Variants of a nanobody against a clostridial ribosomal protein

The starting design is a nanobody modelled against ribosomal protein L7Ae/L30e/S12e/Gadd45 from Clostridia, with CDR3 lying across a helix and strand of the target and CDR2 beside its C-terminal end. All structures and binding outcomes described here are computed, not measured.

Target sequence: MNDRALGLLGIARRASALSLGHDAALSSVKEGRASVCILASDSSERLKDEFISLCEKTGGKTPAITLGCTMNDLGRCLGAKMTAVLTVNDGGFARKITELIREESNI

Starting design: EVQLVESGGGVVQPGGSLRLSCAASGFTISDANMYWYRQAAGIERELIASIFNEGYTGYVDSVKGRFTISRDNSENTMYLQMNSLRAEDTGLYYCAKARGFYIIPSSKDKKYAYWGQGTLVTVSS

Modelled complex:
Amino acid sequence: MNDRALGLLGIARRASALSLGHDAALSSVKEGRASVCILASDSSERLKDEFISLCEKTGGKTPAITLGCTMNDLGRCLGAKMTAVLTVNDGGFARKITELIREESNI
Amino acid sequence: EVQLVESGGGVVQPGGSLRLSCAASGFTISDANMYWYRQAAGIERELIASIFNEGYTGYVDSVKGRFTISRDNSENTMYLQMNSLRAEDTGLYYCAKARGFYIIPSSKDKKYAYWGQGTLVTVSS
């Protein structure tokens, strides 16, 4: 459970720093706007393969992370529909969210 | 292409030490998130230590204070220094590189990491 990271994601959404869903996230990574790509734990294998490969091709510009929460939980925390993939499009938010995920999952 | 080769496993007595190596090729180890896993007989692989591209390290409670993960970027090699070894540390030790630049690997997501073949550590008197 990653409450602090999810809270910061909510703040980033209010700051218009997220791209939610497949098409918006894809565009954000391809156009170089994404600082991190976040996948829900129960995202489909096809979706995970697509975004992990896409992010790998960025040479480190956009890393990919799988969260320990489901699409439903992620959507609920963000005040959105079920969300399988999103990007954080601000370096400051992305760095802090990444730190929080590592701290809670670093076990 | 990504390749990982573990070495340094062997037989040691309880209280002993071993250093495992993971030689990497096909990528720059300092640009990757890397992990050590171990697998005891009849049990799923378990994450035991991590080192991230920016240098942050993490350990599970059962190895904290006894194991140290590190890397030598000039040799493109990751290490696991294992001290104060116990019988319960016996198992096959794998290094792993997450696909992408970091993914927190789990047993359910084995396809989203590159794995070595493992090196066997046996702690017995």

Numbering is sequential along each chain, not by an antibody scheme. In CDR3, R99, D109 and K111 pair with charges on the target helix spanning E45 to E56, where Y112 also rests. Binder F101 covers the target loop around G60, and Y102 meets target I65. In CDR2, F52, E54 and Y56 surround target R102, while framework residues L47 and V60 touch the target's terminal I107. Each design is compared with its parent, the best design so far.

P105L, in CDR3, makes the nanobody more likely to bind, by the model. The proline has no lasting contact, whereas leucine rests against target I65, S105 and I107. Its longer nonpolar side chain probably reaches a hydrophobic surface that proline leaves uncovered. This design becomes the parent.

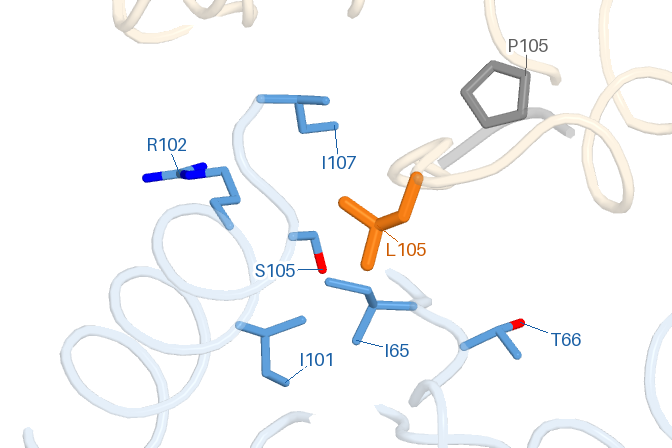
P105L beside target I65, S105 and I107, with the old binder laid onto the new pose, the old side chain gray, the new one orange and target residues blue. The close-ups each come from a single predicted structure, whose polar contacts are dashed; the text goes by what most predictions agree on, which may be fewer bonds.

With L105N at the same position, the model finds binding less likely. The leucine's packing against target I65, S105 and I107 gives way to a complex that cannot be placed reliably. A polar amide plausibly suits these isoleucines poorly, despite its similar size, and leucine stays.

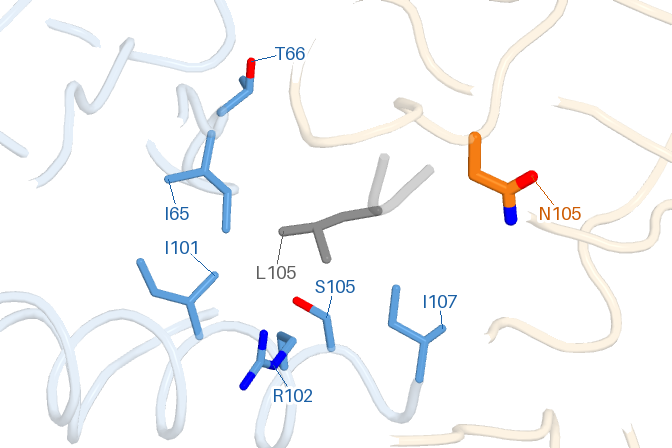
L105N laid onto the parent's pose, near target I65, S105 and I107.

Y56R+G58P, in CDR2, lowers the modelled likelihood of binding. In the parent, Y56 only grazes target R102, E103 and I107, and G58 brushes I107; the variant has no dependable pose. Arginine might repel target R102, or proline might strain the binder's backbone, but their effects cannot be separated. Neither is kept.

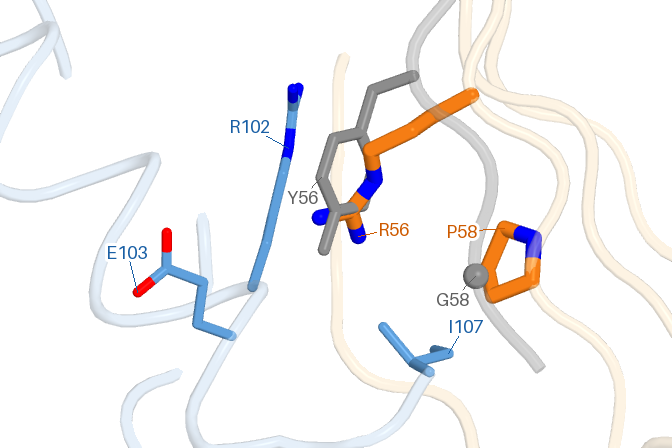
Y56R+G58P near target R102, E103 and I107.

The CDR3 pair Y102L+Y112L leaves predicted binding about as likely as before. L102 still touches target A64 and I65 but gives up I52 and the hydrogen bond to T66. L112 keeps target K48 and I52 and loses D49. Meanwhile, binder R99 switches its salt bridge from target E56 to D49, and binder I104 reaches target I107. These adjustments may offset the losses, and the parent is retained.

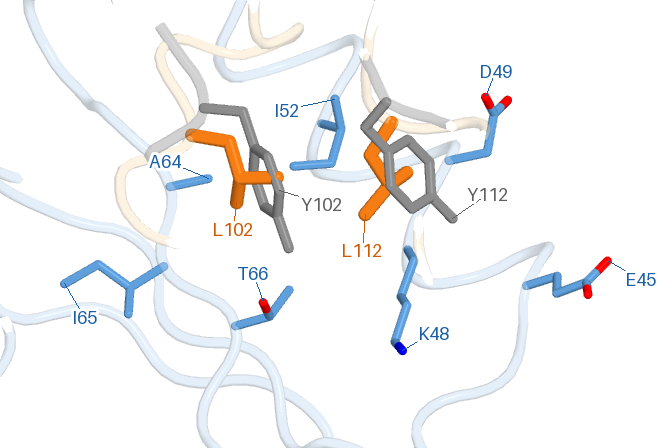
Y102L+Y112L with target K48, D49, I52 and A64 to T66.

E54D+F101N yields a design that is far more likely to bind, by the model. The shorter acid in CDR2 preserves the salt bridge to target R102. In CDR3, asparagine touches only G60 of the target loop, where phenylalanine also covered G59 and P63, and binder R99 gains packing against target E56. The contacts do not explain so large a gain, and neither mutation can be credited alone. Both are carried forward.

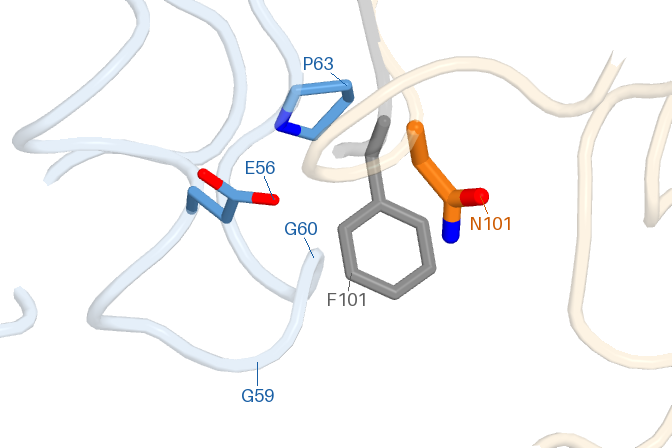
F101N beside target E56, G59, G60 and P63.

Binding becomes less likely in the model after Y102F. The CDR3 ring remains against target I52 and A64, but the hydrogen bond to T66 and contact with I65 disappear, and binder L105 leaves target S105. The hydroxyl may help seat an aromatic ring on this strand, although the earlier double leucine design managed without it. Tyrosine is retained.

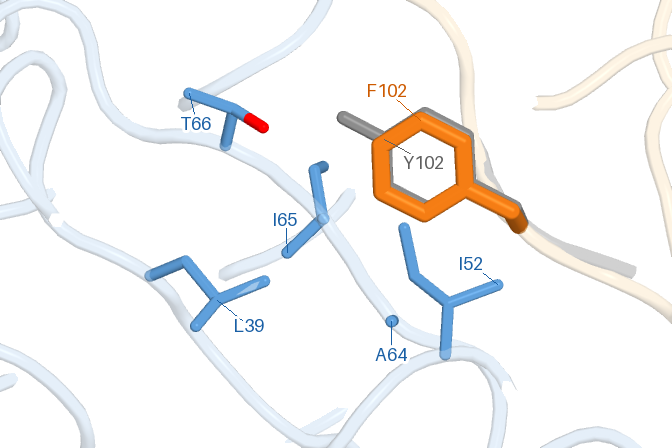
Y102F among target I52, A64, I65 and T66.

Y56S+Y102L is less likely to bind than the parent, according to the model. Serine replaces ring packing on target R102 with a hydrogen bond, while L102 keeps target I52 and A64 but loses I65 and T66. Binder L105 also parts from target I65 and S105. New contacts, including a backbone hydrogen bond from binder G100 to target A64, apparently do not compensate, and the pair is dropped.

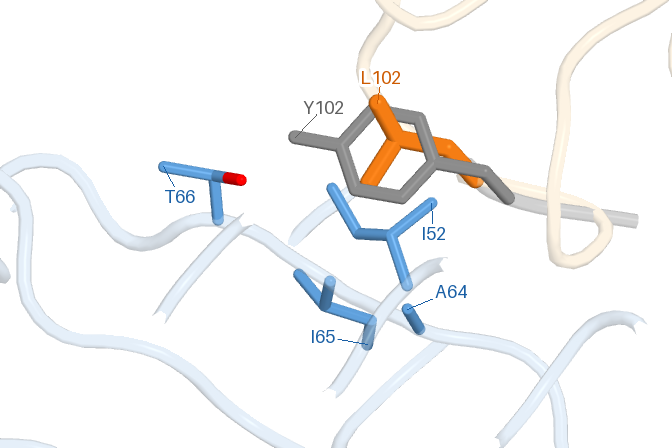
Y102L beside target I52, A64, I65 and T66.

For D54G+Y102L, the computed likelihood of binding falls sharply. Glycine removes the salt bridge to target R102, and L102 again lacks the tyrosine's contacts with target I65 and T66, though binder D109 gains a salt bridge to target K48. Since the other designs containing Y102L fare better, the missing acid is a reasonable suspect, but it is not isolated here. The parent stands.

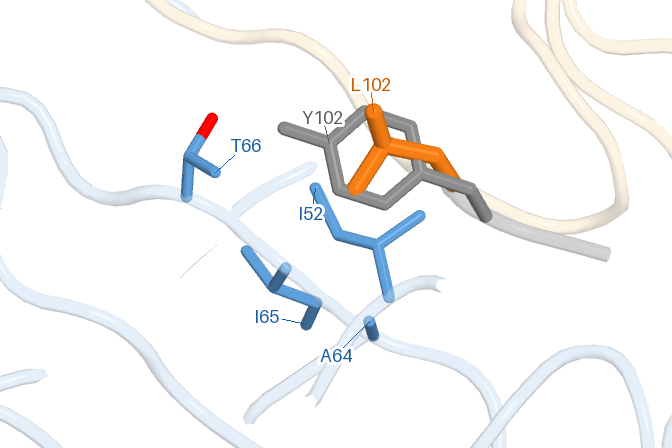
Y102L near target I52 and strand residues A64 to T66.

G100N, in CDR3, makes binding far less likely in the model. Glycine only skims target E56, G60, T62 and P63, whereas asparagine presses against E56 and hydrogen bonds to it, and binder Y114 loses its own bond to that glutamate. An added contact is thus no guarantee of improvement. The loop may need glycine's small size or backbone freedom, and G100 remains.

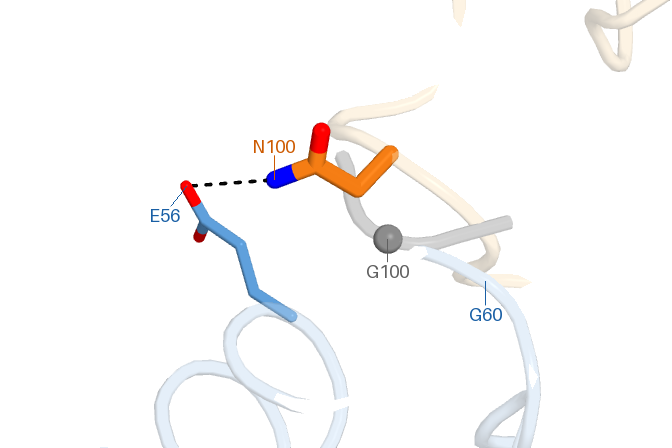
G100N next to target E56 and G60.

The model rates G100Y+Y112M far less likely to bind. The parent's G100 sits lightly against the target, and its Y112 hydrogen bonds to target E45 and D49 while resting on I52. No trustworthy pose shows what replaces these contacts. Crowding at position 100 would agree with the asparagine result, although methionine may contribute, and neither mutation is adopted.

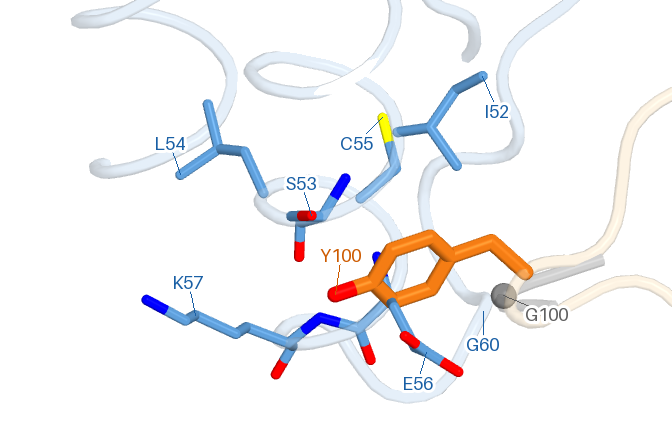
G100Y laid onto the parent's pose, near target I52, E56 and G60.

F52Y+N101L raises the predicted likelihood of binding. In CDR2, Y52 keeps the ring against target R102, adds packing on I107 and hydrogen bonds to that residue's backbone. In CDR3, leucine extends the loop contact from target G60 to P63. Binder Y59 also gains a backbone hydrogen bond with target N106, and binder L105 reaches target I101. A better-held target terminus, fuller coverage of the loop or both could be responsible. This design is the new parent.

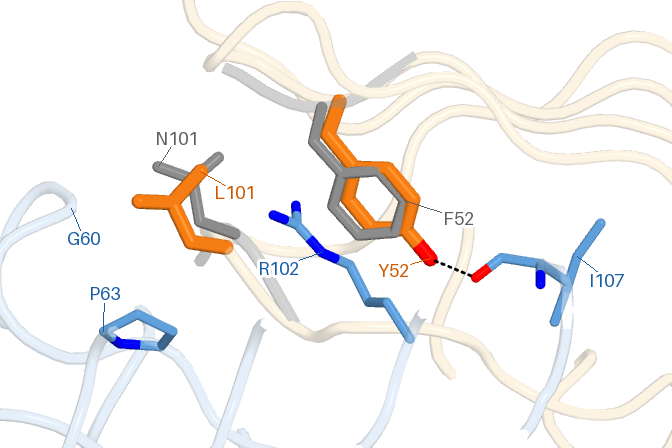
F52Y+N101L with target G60, P63, R102 and I107.

After Y112F, the model finds binding about equally likely. The CDR3 ring stays on target I52 but loses D49, as does binder K111. In exchange, binder R99 pairs with target D49, and binder Y114 bonds to target E56. The hydroxyl seems dispensable, perhaps because neighbouring polar groups can share out the helix's acids differently. The parent keeps Y112.

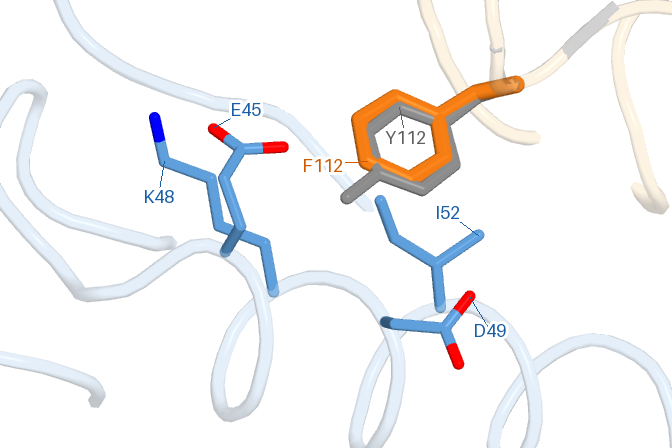
Y112F beside target E45, K48, D49 and I52.

I104W, in CDR3, leaves the nanobody much less likely to bind, by the model. Isoleucine only brushes target I107, and tryptophan finds no stable partner. The losses lie elsewhere: binder S50 leaves target I107, and the hydrogen bonds from binder Y59 to target N106 and binder R99 to target S53 break. The bulky indole may disturb how the loop sits, and it is not kept.

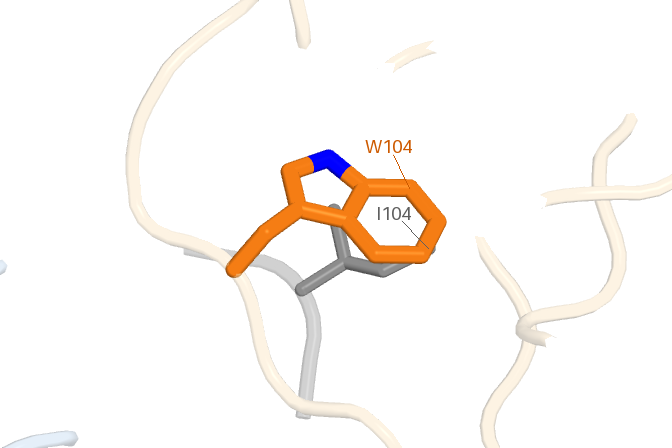
I104W, with no target residue close enough to be drawn.

With Y102H+L105R, modelled binding is far less likely. Histidine trades target I52 and T66 for P63, T98 and a backbone bond to A64, while binder I103 loses its own backbone bond there. Arginine exchanges leucine's packing on target I101 and I107 for hydrogen bonds to S105 and the T66 backbone. These more polar side chains appear to rearrange CDR3 on a largely nonpolar surface, so the parent is unchanged.

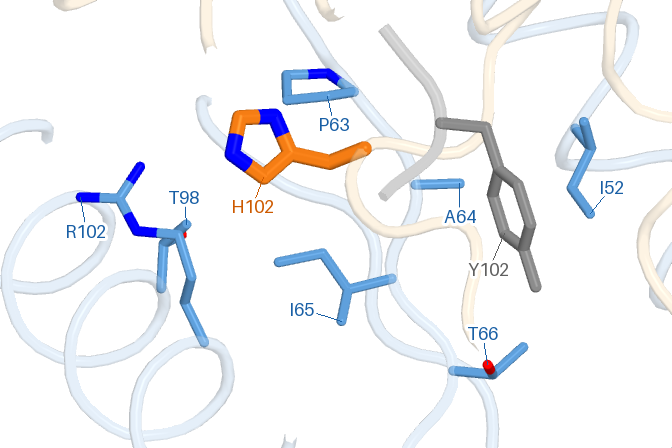
Y102H among target I52, P63, A64, I65, T66 and T98.

G58N+G100N greatly reduces the predicted chance of binding. In the parent, G58 of CDR2 lightly touches target N106 and I107, and G100 of CDR3 grazes target E56. The variant's placement is uncertain. G100N was very costly alone in an earlier parent and may suffice here, leaving the effect of G58N unknown. Both glycines stay.

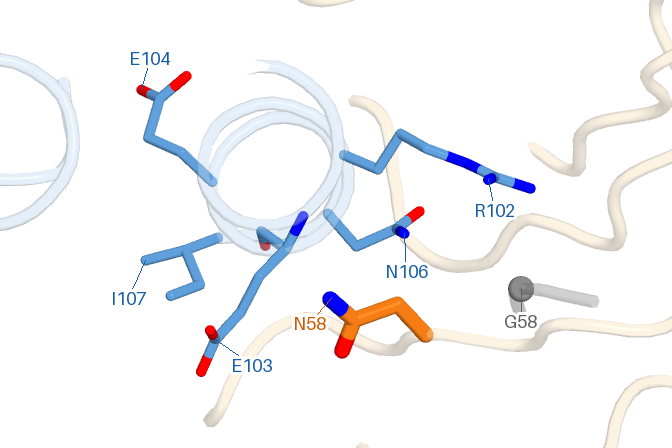
G58N near target R102, N106 and I107.

Y102F, applied to the current parent, makes binding far less likely by the model. Phenylalanine touches target I52, A64 and T66, but cannot hydrogen bond to T66 through its side chain and no longer meets I65. Binder Y52 also loses its bond to the target I107 backbone. Removing this hydroxyl is therefore unfavourable in both parents, which suggests that it positions the ring. Y102 is kept.

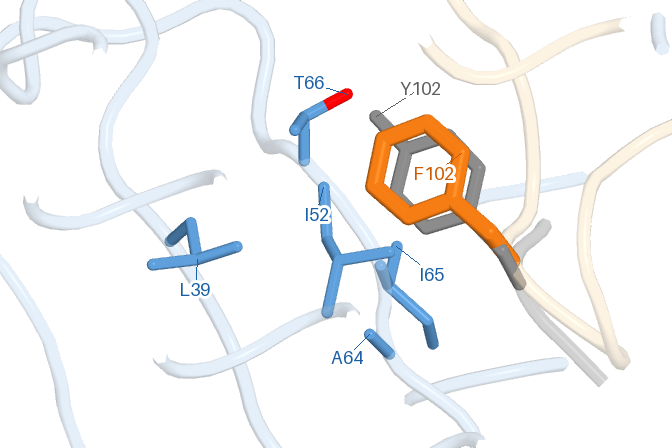
Y102F with target L39, I52, A64, I65 and T66.

The model considers D54T+L101S much less likely to bind. Uncharged threonine loses the salt bridge to target R102, and serine retains target P63 but not G60. Binder S50 and Y59 also release the target's terminus. As with D54G, a large decline accompanies loss of the acid, though again a second mutation prevents firm attribution. Neither is carried forward.

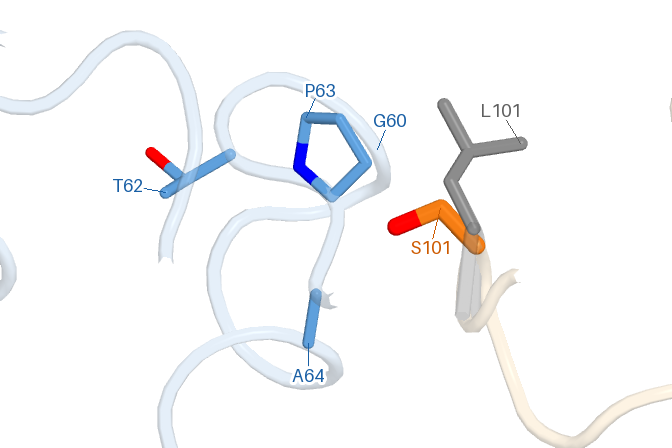
L101S beside target G60, T62, P63 and A64.

Y56G+Y102F is far less likely to bind, as modelled. Glycine gives up the packing on target R102, while F102 keeps target I52, A64 and I65 without the hydrogen bond to T66. New bonds from binder D61 and K64 to target N106 do not rescue the design. Y102F alone causes a similarly large decline and could account for this one. The parent remains.

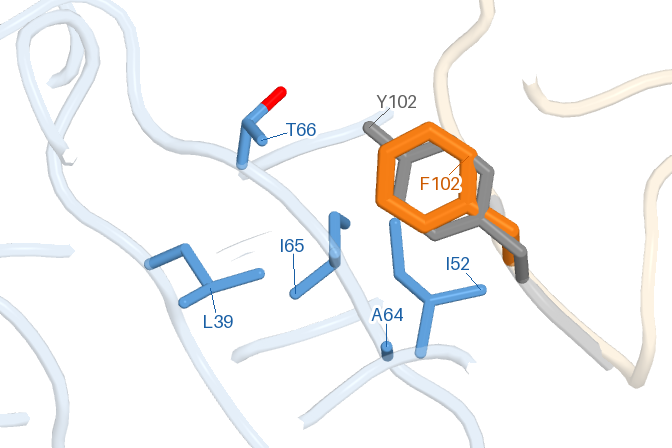
Y102F against target I52 and residues A64 to T66.

On its own, Y56G leaves the computed likelihood of binding essentially unchanged. Glycine scarcely reaches target R102, where the tyrosine rested, but binder I103 now lies against that arginine, while binder L105 loses target I101. The CDR2 ring thus appears dispensable, which points to Y102F as the cause of the preceding decline. The parent is retained.

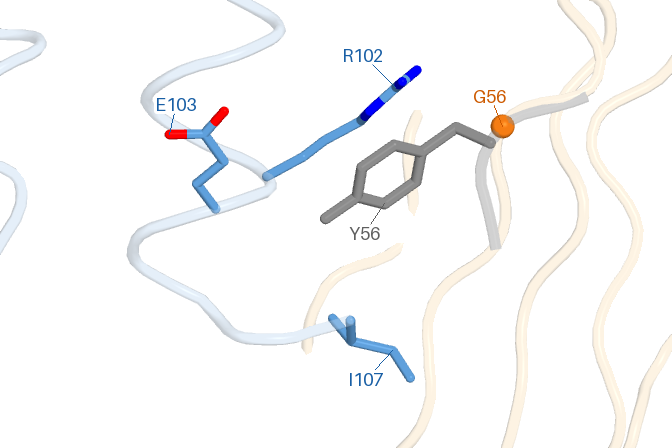
Y56G near target R102, E103 and I107.

The best design overall carries F52Y+E54D+F101L+P105L, with position 101 having passed through asparagine. By the model it is far more likely to bind than the start, and its interface is predicted with confidence.

Final design: EVQLVESGGGVVQPGGSLRLSCAASGFTISDANMYWYRQAAGIERELIASIYNDGYTGYVDSVKGRFTISRDNSENTMYLQMNSLRAEDTGLYYCAKARGLYIILSSKDKKYAYWGQGTLVTVSS

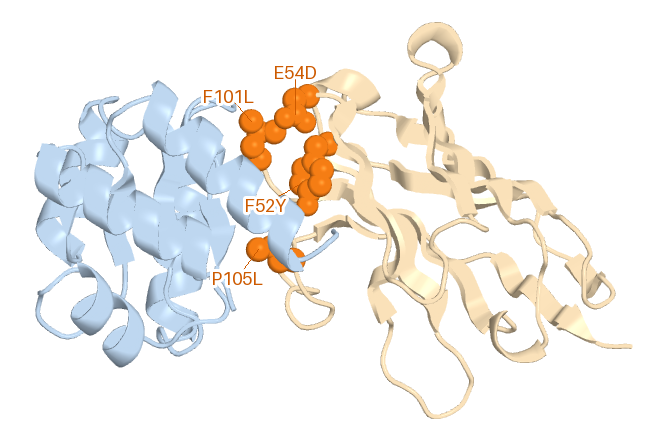
The final complex, with the target pale blue, the binder pale orange and side chains that differ from the start as orange spheres.

The predictions favour a binder that holds the target's C-terminal end and its strand together. At the C-terminal end, they favour an acid at binder position 54 facing target R102 and a tyrosine at 52 reaching target I107, though both are inferred from paired mutations. Leucine at binder position 105 suits the nearby target isoleucines, and the backbone of binder Y59 bonds to target N106. Along the strand, the preferred arrangement is binder Y102 packed against target I52, A64 and I65 with a hydrogen bond to T66, beside a backbone bond from binder I103 to target A64.

On the target's acidic helix, binder R99 and K111 supply positive charge opposite E56, E45 and D49, and either tyrosine or phenylalanine at binder position 112 covers target I52. Leucine at binder position 101 fits the target loop at G60 and P63, although asparagine also appears in an improved design, and position 56 needs no ring. The predictions disfavour replacing the binder's G100, putting tryptophan at 104, placing polar side chains at 105, losing the charge at 54, or exchanging Y102 for phenylalanine.